Scientist: The target is a bacterial type II secretion system protein GspE N-terminal domain-containing protein.

Target sequence: MTIRRILKSQLGELLIEQGLVDQSQLDNALKIQKEKGGLIGEILVELGYAKEEDIAQALTAQYGFPYLPLSNYEINPDIISIVPARVARQYMFVPIDKIGNNLTIVMSNPLNVQAIEDVELLSGCNVQTFVSTSSDIKRVIEKYYKDKD

Starting minibinder: GEEREKRLLKILIKYEEKNKELRERLHSGEITLEEYWKLFKKAEEKYAKKISIRDQIRLYAKYFHQ

The two are predicted to dock like this:
């Protein structure tokens, strides 16, 4: 039985390749994720093993996802309403603009292909993905979805 | 109009080309991730911040398919 299936994390492996965390740190974070749930990147940040900006940079550097700081960007309520609050919180993303059938979202982890496919199905749109930090995304979610689930 | 859009697109293309260069230097080991981030922030100031966030979104949607 291969150990790689037990330790598999696309984001975690990227962070090791970039020298941001080591295998022992990732293993500890994966253990916590298994016991308590949550997103692996957030756990790594809470443990002090990585900074949010470093994670966003690694995704940008490795895969070329455009980076988008969300401070002071006003989102049209019609765009926000495309995605239920529950889904935005579950996948840690926010819809920010729609141009024709192209829905632009900002995610903390765009490697979550299943989440992107789910958003495409739910919205009926093609999805374009930008990267931002979890803190920025949470702040925007709380701003626009605060009385919804 | 179209002339403003073409001017902004040229800036965005230069930004993306610089970012590709920085990624290559990082992956080859020429620079560390810390050095990469400092240079990325400079490229952001030089290019991306000359384009409003809304214009960046529209240009990426129209010209940079995923």
């Amino acid at each position: 039985m291969t150990i790689r299936r037990i330790l598999k994390s696309q984001l975690g492996e990227l962070l090791i390749e970039q020298g941001l965390v080591d295998q022992s740190q990732l293993d500890n974070a994966l253990k916590i994720q298994k016991e308590k749930g949550g997103l692996i990147g957030e756990i790594l940040v809470e443990l002090g093993y990585a900074k949010e900006e470093d994670i966003a940079q690694a995704l940008t550097a490795q895969y070329g996802f455009p980076y988008l700081p969300l401070s002071n960007y006003e989102i049209n309520p019609d765009i926000i309403s495309i995605v239920p609050a529950r889904v935005a919180r579950q996948y840690m993303f926010v819809p920010i603009d729609k141009i024709g059938n192209n829905l632009t979202i900002v995610m903390s982890n765009p490697l979550n292909v299943q989440a992107i496919e789910d958003v495409e199905l739910l919205s009926g749109c093609n999805v374009q993905t930008f990267v931002s930090t979890s803190s920025d995304i949470k702040r925007v979610i709380e701003k626009y979805y605060k009385d919804k689930d | 109009g179209e002339e403003r859009e073409k001017r902004l697109l040229k800036i965005l293309i230069k930004y993306e080309e610089k970012n590709k260069e920085l990624r290559e230097r990082l992956h080859s080991g020429e620079i560390t991730l810390e050095e990469y981030w400092k240079l990325f922030k400079k490229a952001e100031e030089k290019y991306a911040k000359k384009i409003s966030i809304r214009d960046q979104i529209r240009l990426y949607a129209k010209y940079f398919h995923q």

Every structure and outcome here is a computational prediction, not an assay result.

Is E44F+A61Q likely to make the binder stickier? Binder E44, in helix 2, grazes target Y67 and P69; A61, in helix 3, hydrogen-bonds through its backbone to target Q128.

Colleague: Yes, likely far stickier, so it becomes the incumbent, the design to build on. F44 packs against target Y67 and P69, ring surfaces that plausibly prefer phenylalanine to a charge. Q61 touches target N102 and hydrogen-bonds to T104 and Q128. Either replacement could be responsible.

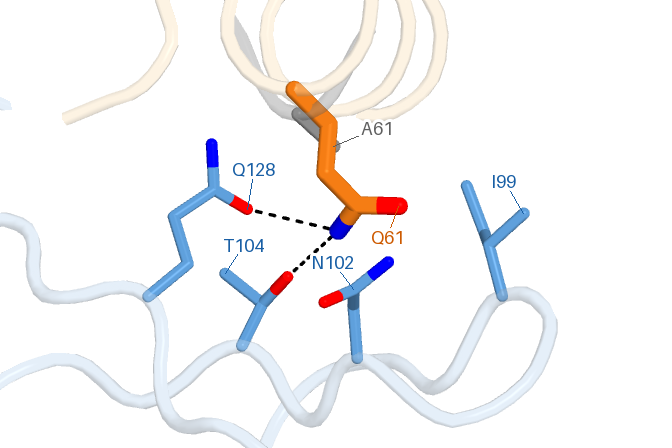
A61Q near target N102, T104 and Q128, with the old side chain gray, the new orange and target residues blue. Each close-up shows one of several predicted models, with close polar atoms joined by dashes; the description keeps to bonds found in a majority of the models.

Scientist: Is R54W+I57K predicted to bind weaker or stronger? In helix 3, R54 forms a salt bridge with target D97, and I57 rests on target I96, D97, T104 and F130.

Colleague: Much weaker, most likely. The binder docks differently, with W54 lacking a steady partner and K57 against target Q18 and G19. Losing a charge pair while putting lysine on a largely hydrophobic patch probably spoils the original site.

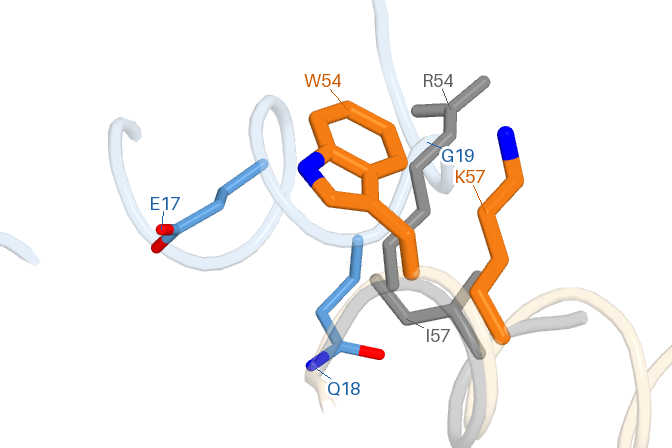
I57K and R54W with target E17, Q18 and G19, the old binder overlaid on the new pose.

Scientist: Does F40S+I57L retain, exceed or fall short of the incumbent's predicted binding? F40, in helix 2, lies against target T60 and Y67; I57 sits as before.

Colleague: It falls short in the prediction. L57 keeps isoleucine's partners, while S40 has no lasting contact, making the missing ring the likelier cause.

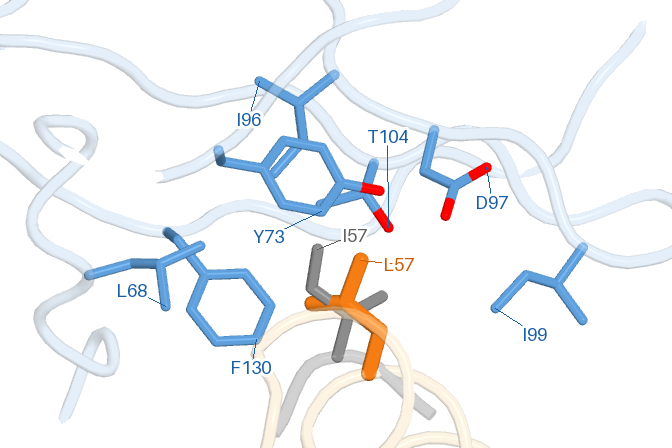
I57L among target I96, D97, T104 and F130.

Scientist: Summarise the consequence of W37L+R54E. W37, in helix 2, covers target Q57 and T60; R54 pairs with target D97.

Colleague: Greatly reduced predicted binding, with no reliable placement on the target. Leucine offers less surface, and glutamate would probably repel target D97.

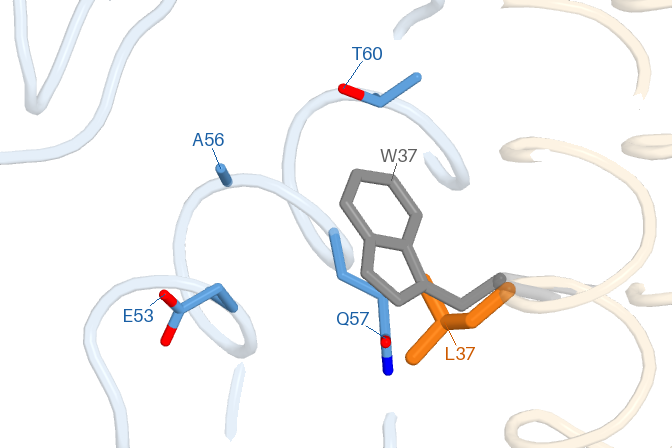
W37L near target E53, Q57 and T60, overlaid on the earlier design's pose.

Scientist: Is L33I expected to be worse at binding? L33, in helix 2, touches target Q18, L20 and Q57.

Colleague: No, it's predicted to be better, and is the new incumbent. I33 touches only target Q57, while binder Y36 gains a hydrogen bond to target T60. Perhaps the helix settles more favorably.

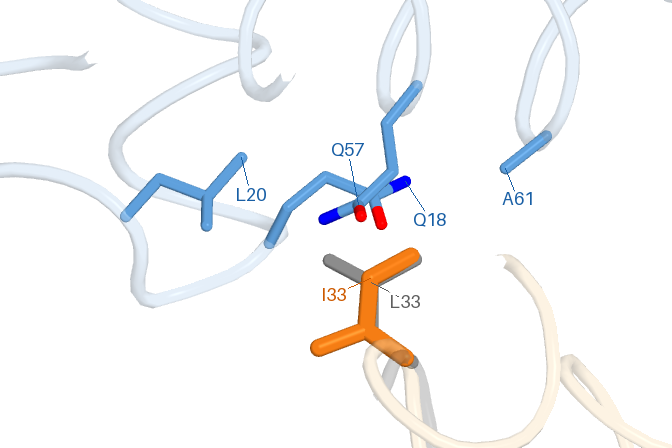
L33I with target Q18, L20 and Q57.

Scientist: Is it correct that F44L+R54F outperforms the incumbent? F44 sits against target Y67 and P69, and R54 bridges to target D97.

Colleague: Incorrect; it's predicted to underperform badly. L44 merely brushes target Y67, and F54 skims target Y73 and D97. Binder R58 picks up a salt bridge to that aspartate, apparently too little to offset two weakened contacts.

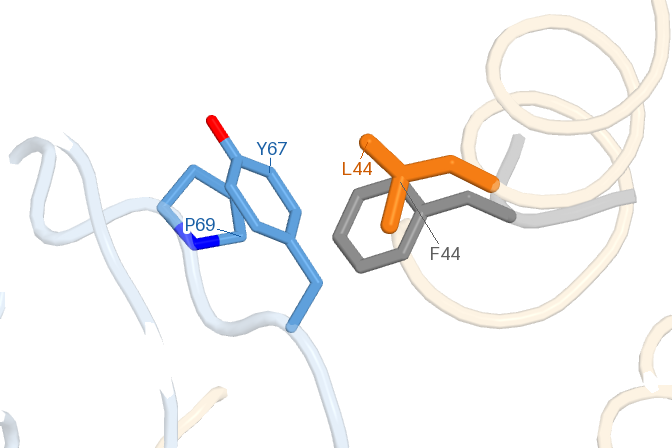
F44L beside target Y67 and P69.

Scientist: Is F44I+R54Q+Q61N likely to be stickier? Alongside those same contacts at 44 and 54, Q61 hydrogen-bonds to target T104 and Q128.

Colleague: No, likely less sticky. N61 still makes hydrogen bonds, now to target N102 and Q128. But I44 misses target P69, and neutral Q54 gives up the salt bridge; both losses could contribute.

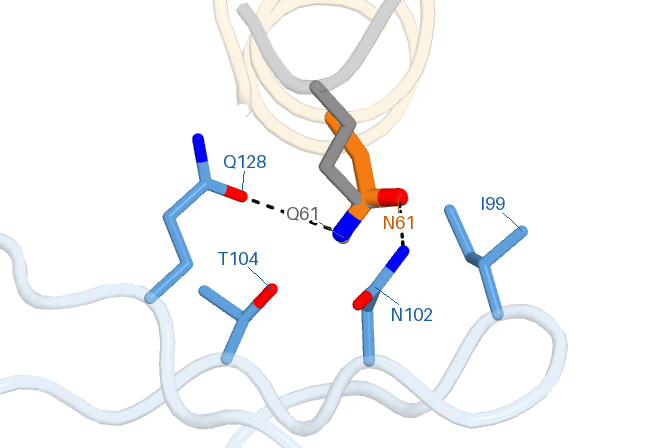
Q61N among target I99, N102, T104 and Q128.

Scientist: Would I57F+Q66R be expected to bind weaker or stronger? I57 occupies the patch around target I96 and F130, while Q66, at the binder's tail, skims target V127 and Q128.

Colleague: Far weaker, most likely. F57 adds target L68 and R66 makes a backbone hydrogen bond to target Q128, but binder Q61 loses its bond to target T104. The ring may be too bulky, though the contacts don't explain so large a drop.

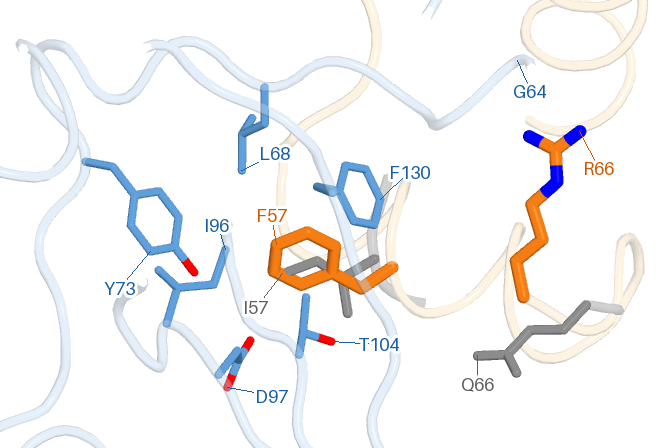
I57F and Q66R with target G64, L68, I96 and F130.

Scientist: Does Q61A retain, exceed or fall short of the incumbent's computed binding? Q61 contacts target N102, T104 and Q128.

Colleague: It retains it, by prediction, and the incumbent stays. A61 makes just a backbone hydrogen bond to target Q128. Glutamine's bonds seem dispensable, perhaps because water serves equally well, which suggests E44F drove the first gain.

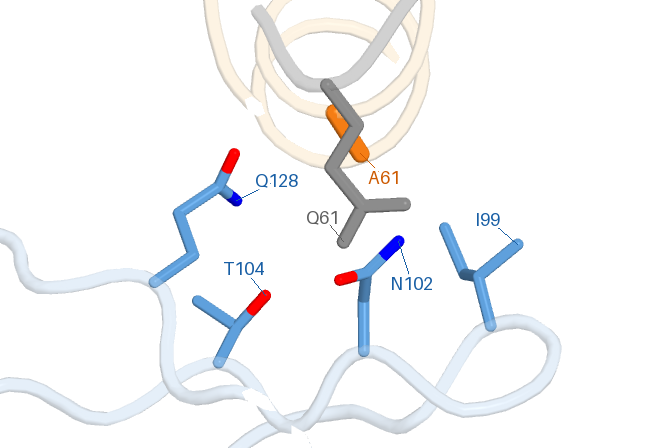
Q61A near target N102, T104 and Q128.

Scientist: Summarise the consequence of W37R+I53L. W37 hydrogen-bonds to target E53 and lies across A56, Q57 and Y67; I53, in helix 3, meets target L68 and Y73.

Colleague: Sharply reduced predicted binding, without a dependable pose. Despite the nearby acid, arginine may be a poor substitute for a broad ring, though I53L could share the blame.

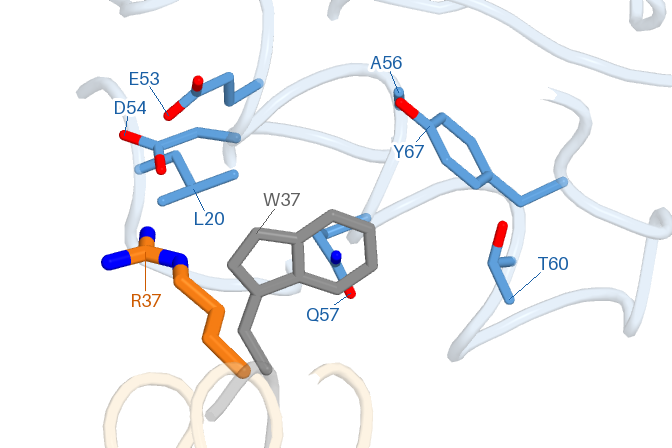
W37R near target E53, Q57, T60 and Y67.

Scientist: Is Y36W+F44Y+I57P predicted to be worse at binding? Y36, in helix 2, hydrogen-bonds to target T60 and A61; F44 covers target Y67 and P69; I57 sits by target I96 and F130.

Colleague: Yes, much worse in the prediction, with no trustworthy complex. Proline lacks the backbone NH that helices rely on and may distort helix 3, but nothing isolates it.

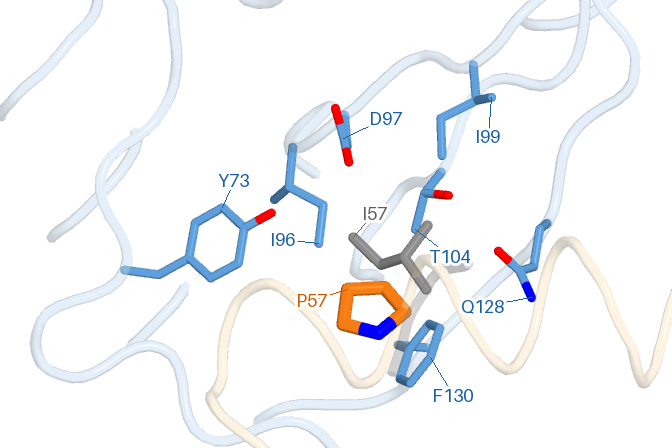
I57P among target I96, D97, T104 and F130.

Scientist: Is it correct that I33S+K46E outperforms the incumbent? I33 leans on target Q57, while K46, also in helix 2, has no steady target partner.

Colleague: Correct; it's predicted to do better and takes over. S33 hardly touches target Q57, and E46 stays unengaged. Elsewhere, binder Y36 meets target Q57, and binder Q66 hydrogen-bonds to target T129's backbone. Position 33 apparently needs no hydrophobic bulk, but which replacement helps is unclear.

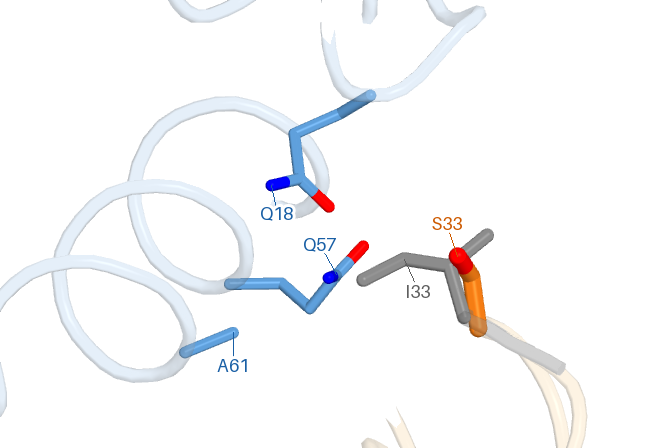
I33S near target Q18, Q57 and A61.

Scientist: Is F40Y+F44M+Q61A likely to be stickier? F40 rests on target T60 and Y67, F44 on target Y67 and P69, and Q61 now just on target N102.

Colleague: Yes, likely stickier, and all three carry forward. Y40 keeps its packing and adds a hydrogen bond to target Y67's backbone. Flexible M44 still reaches both partners, while A61 makes only glancing contact. The added hydroxyl is a plausible but unproven contributor.

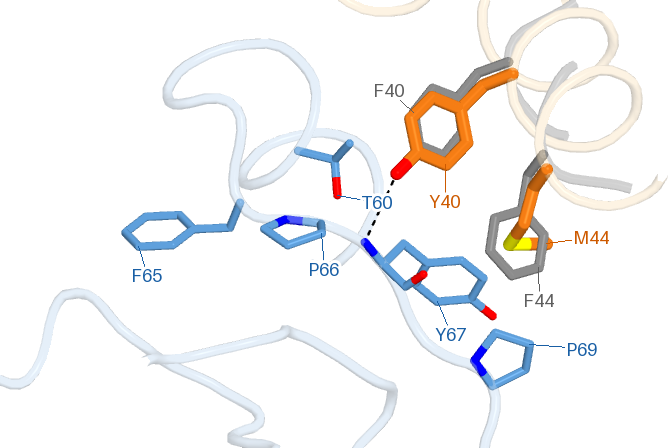
F40Y and F44M beside target T60, Y67 and P69.

Scientist: Is S33P+Y40F+F64I predicted to bind weaker or stronger? S33 and the tail's F64 make backbone hydrogen bonds to target Q57 and Q128 respectively, and Y40 bonds to target Y67's backbone.

Colleague: Much weaker, most likely. F40 still packs, but all three bonds disappear, as does binder Y60's bond to target Q128. The losses probably add up.

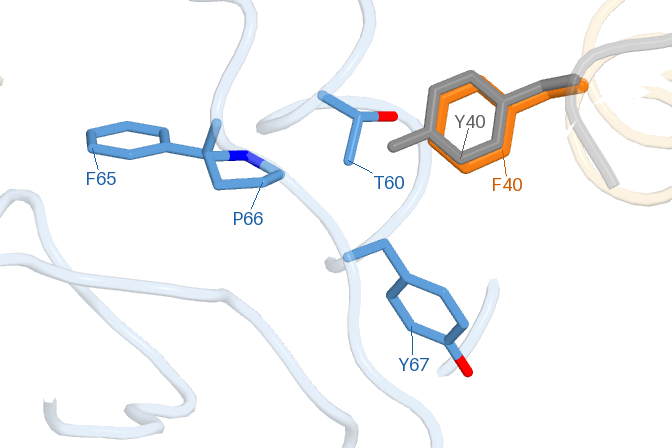
Y40F with target T60, F65, P66 and Y67.

Scientist: Does W37E retain, exceed or fall short of the incumbent's modelled binding? W37 hydrogen-bonds to target E53 and spreads over Q57, T60 and Y67.

Colleague: It's predicted to fall far short. E37 packs only against target Q57 and sits close to the like-charged target D54; binder K41 also loses its salt bridge to target E53. Leucine and arginine fared badly here too, albeit in combinations, so tryptophan's broad ring and NH donor seem important.

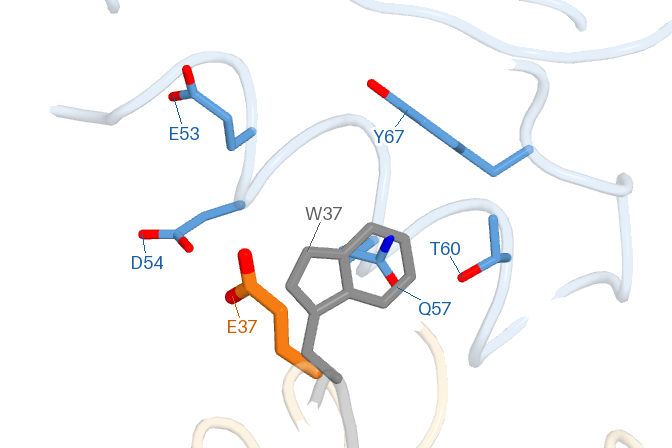
W37E near target E53, D54, Q57 and Y67.

Scientist: Summarise the consequence of H27F+R58L. H27, in helix 1, hydrogen-bonds to target A61's backbone; R58, in helix 3, touches target I99 and pairs with D97.

Colleague: Reduced predicted binding. F27 lies against target A61 and Q62, and L58 keeps only target I99. Nonpolar packing apparently cannot replace the hydrogen bond and salt bridge together.

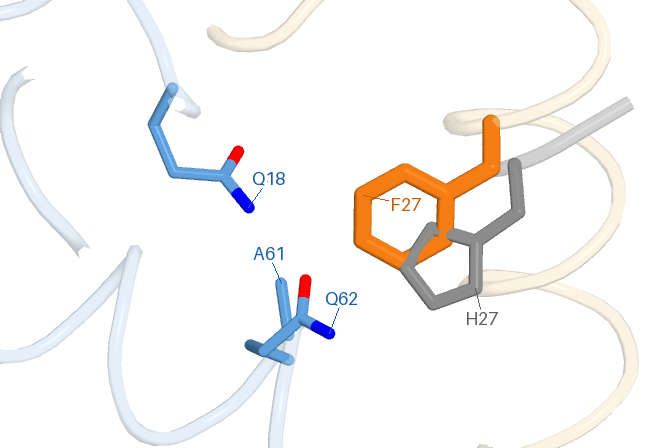
H27F near target Q18, A61 and Q62.

Scientist: Is Y36F+M44F+Q66R expected to be worse at binding? Y36 touches target Q57 and A61, M44 target Y67 and P69, and Q66 target F65, Q128 and T129, bonding to T129's backbone.

Colleague: Yes, far worse by prediction. Both phenylalanines keep those partners, but R66 shifts to target G64 and P66. The displaced tail is a suspect, since Q66R appeared in another poor mutant, though never alone.

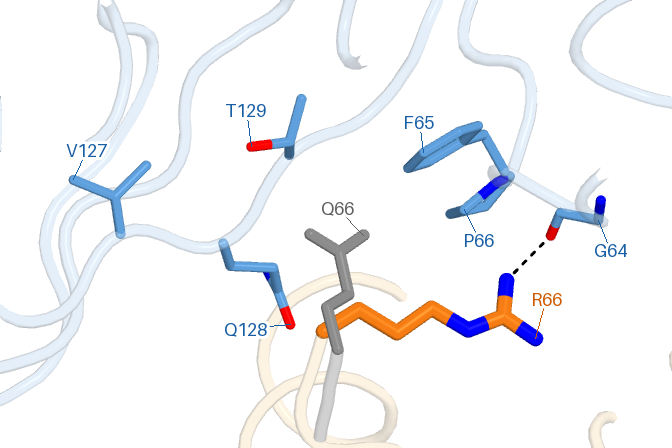
Q66R with target G64, P66, Q128 and T129.

Scientist: Is it correct that Y36W outperforms the incumbent? Y36 lies against target Q57 and A61.

Colleague: Incorrect; it's predicted to underperform. W36 adds target T60, yet binder I57 loses target D97 and binder Y60 loses target P66. The larger ring may nudge helix 3 out of position.

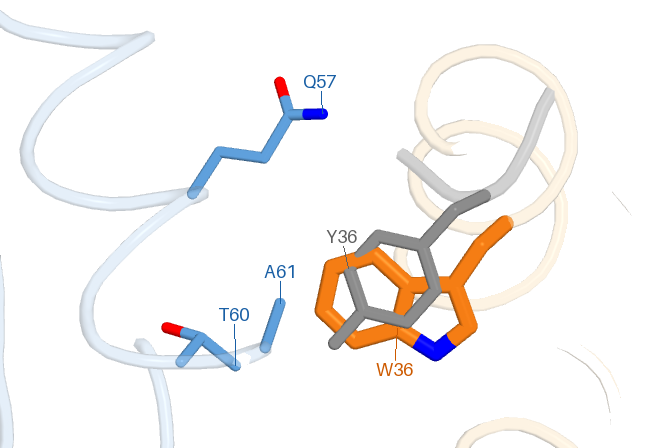
Y36W against target Q57, T60 and A61.

Scientist: Which design comes out best?

Colleague: The F40Y+F44M+Q61A mutant, with a confidently modelled interface and far better predicted binding than the start. Its net replacements are L33S+F40Y+E44M+K46E.

Final sequence: GEEREKRLLKILIKYEEKNKELRERLHSGEITSEEYWKLYKKAMEEYAKKISIRDQIRLYAKYFHQ

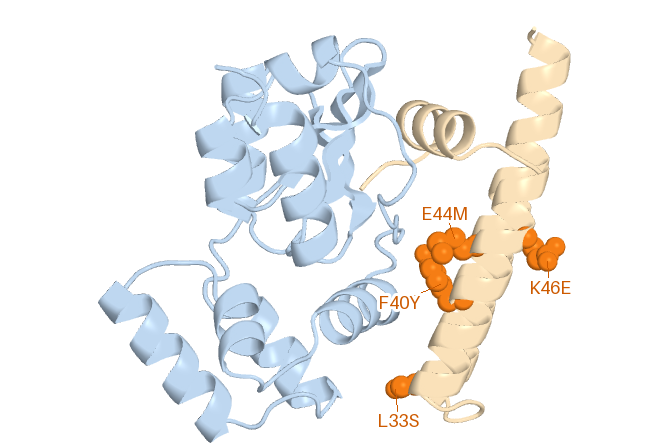
The final complex, with the target pale blue, the binder pale orange and side chains differing from the start as orange spheres.

Scientist: What does this target want from a binder?

Colleague: On binder helix 2, the predictions favor tryptophan at 37 across target E53, Q57, T60 and Y67, and an aromatic at 40, with tyrosine able to bond to the target's backbone. Position 44 suits methionine or phenylalanine, reaching both target Y67 and P69, and 36 suits tyrosine over tryptophan.

On helix 3, they favor isoleucine at 57 against target I96 and F130, with arginines at 54 and 58 for target D97. The best design also retains polar contacts from binder H27, K41 and Q66, and backbone bonds from Y60 and F64 to target Q128. Binder positions 33 and 61 can be small.

The predictions discourage acid at 37 and, on evidence from combined replacements only, serine at 40, loss of R54, charge, bulk or proline at 57, and arginine at 66.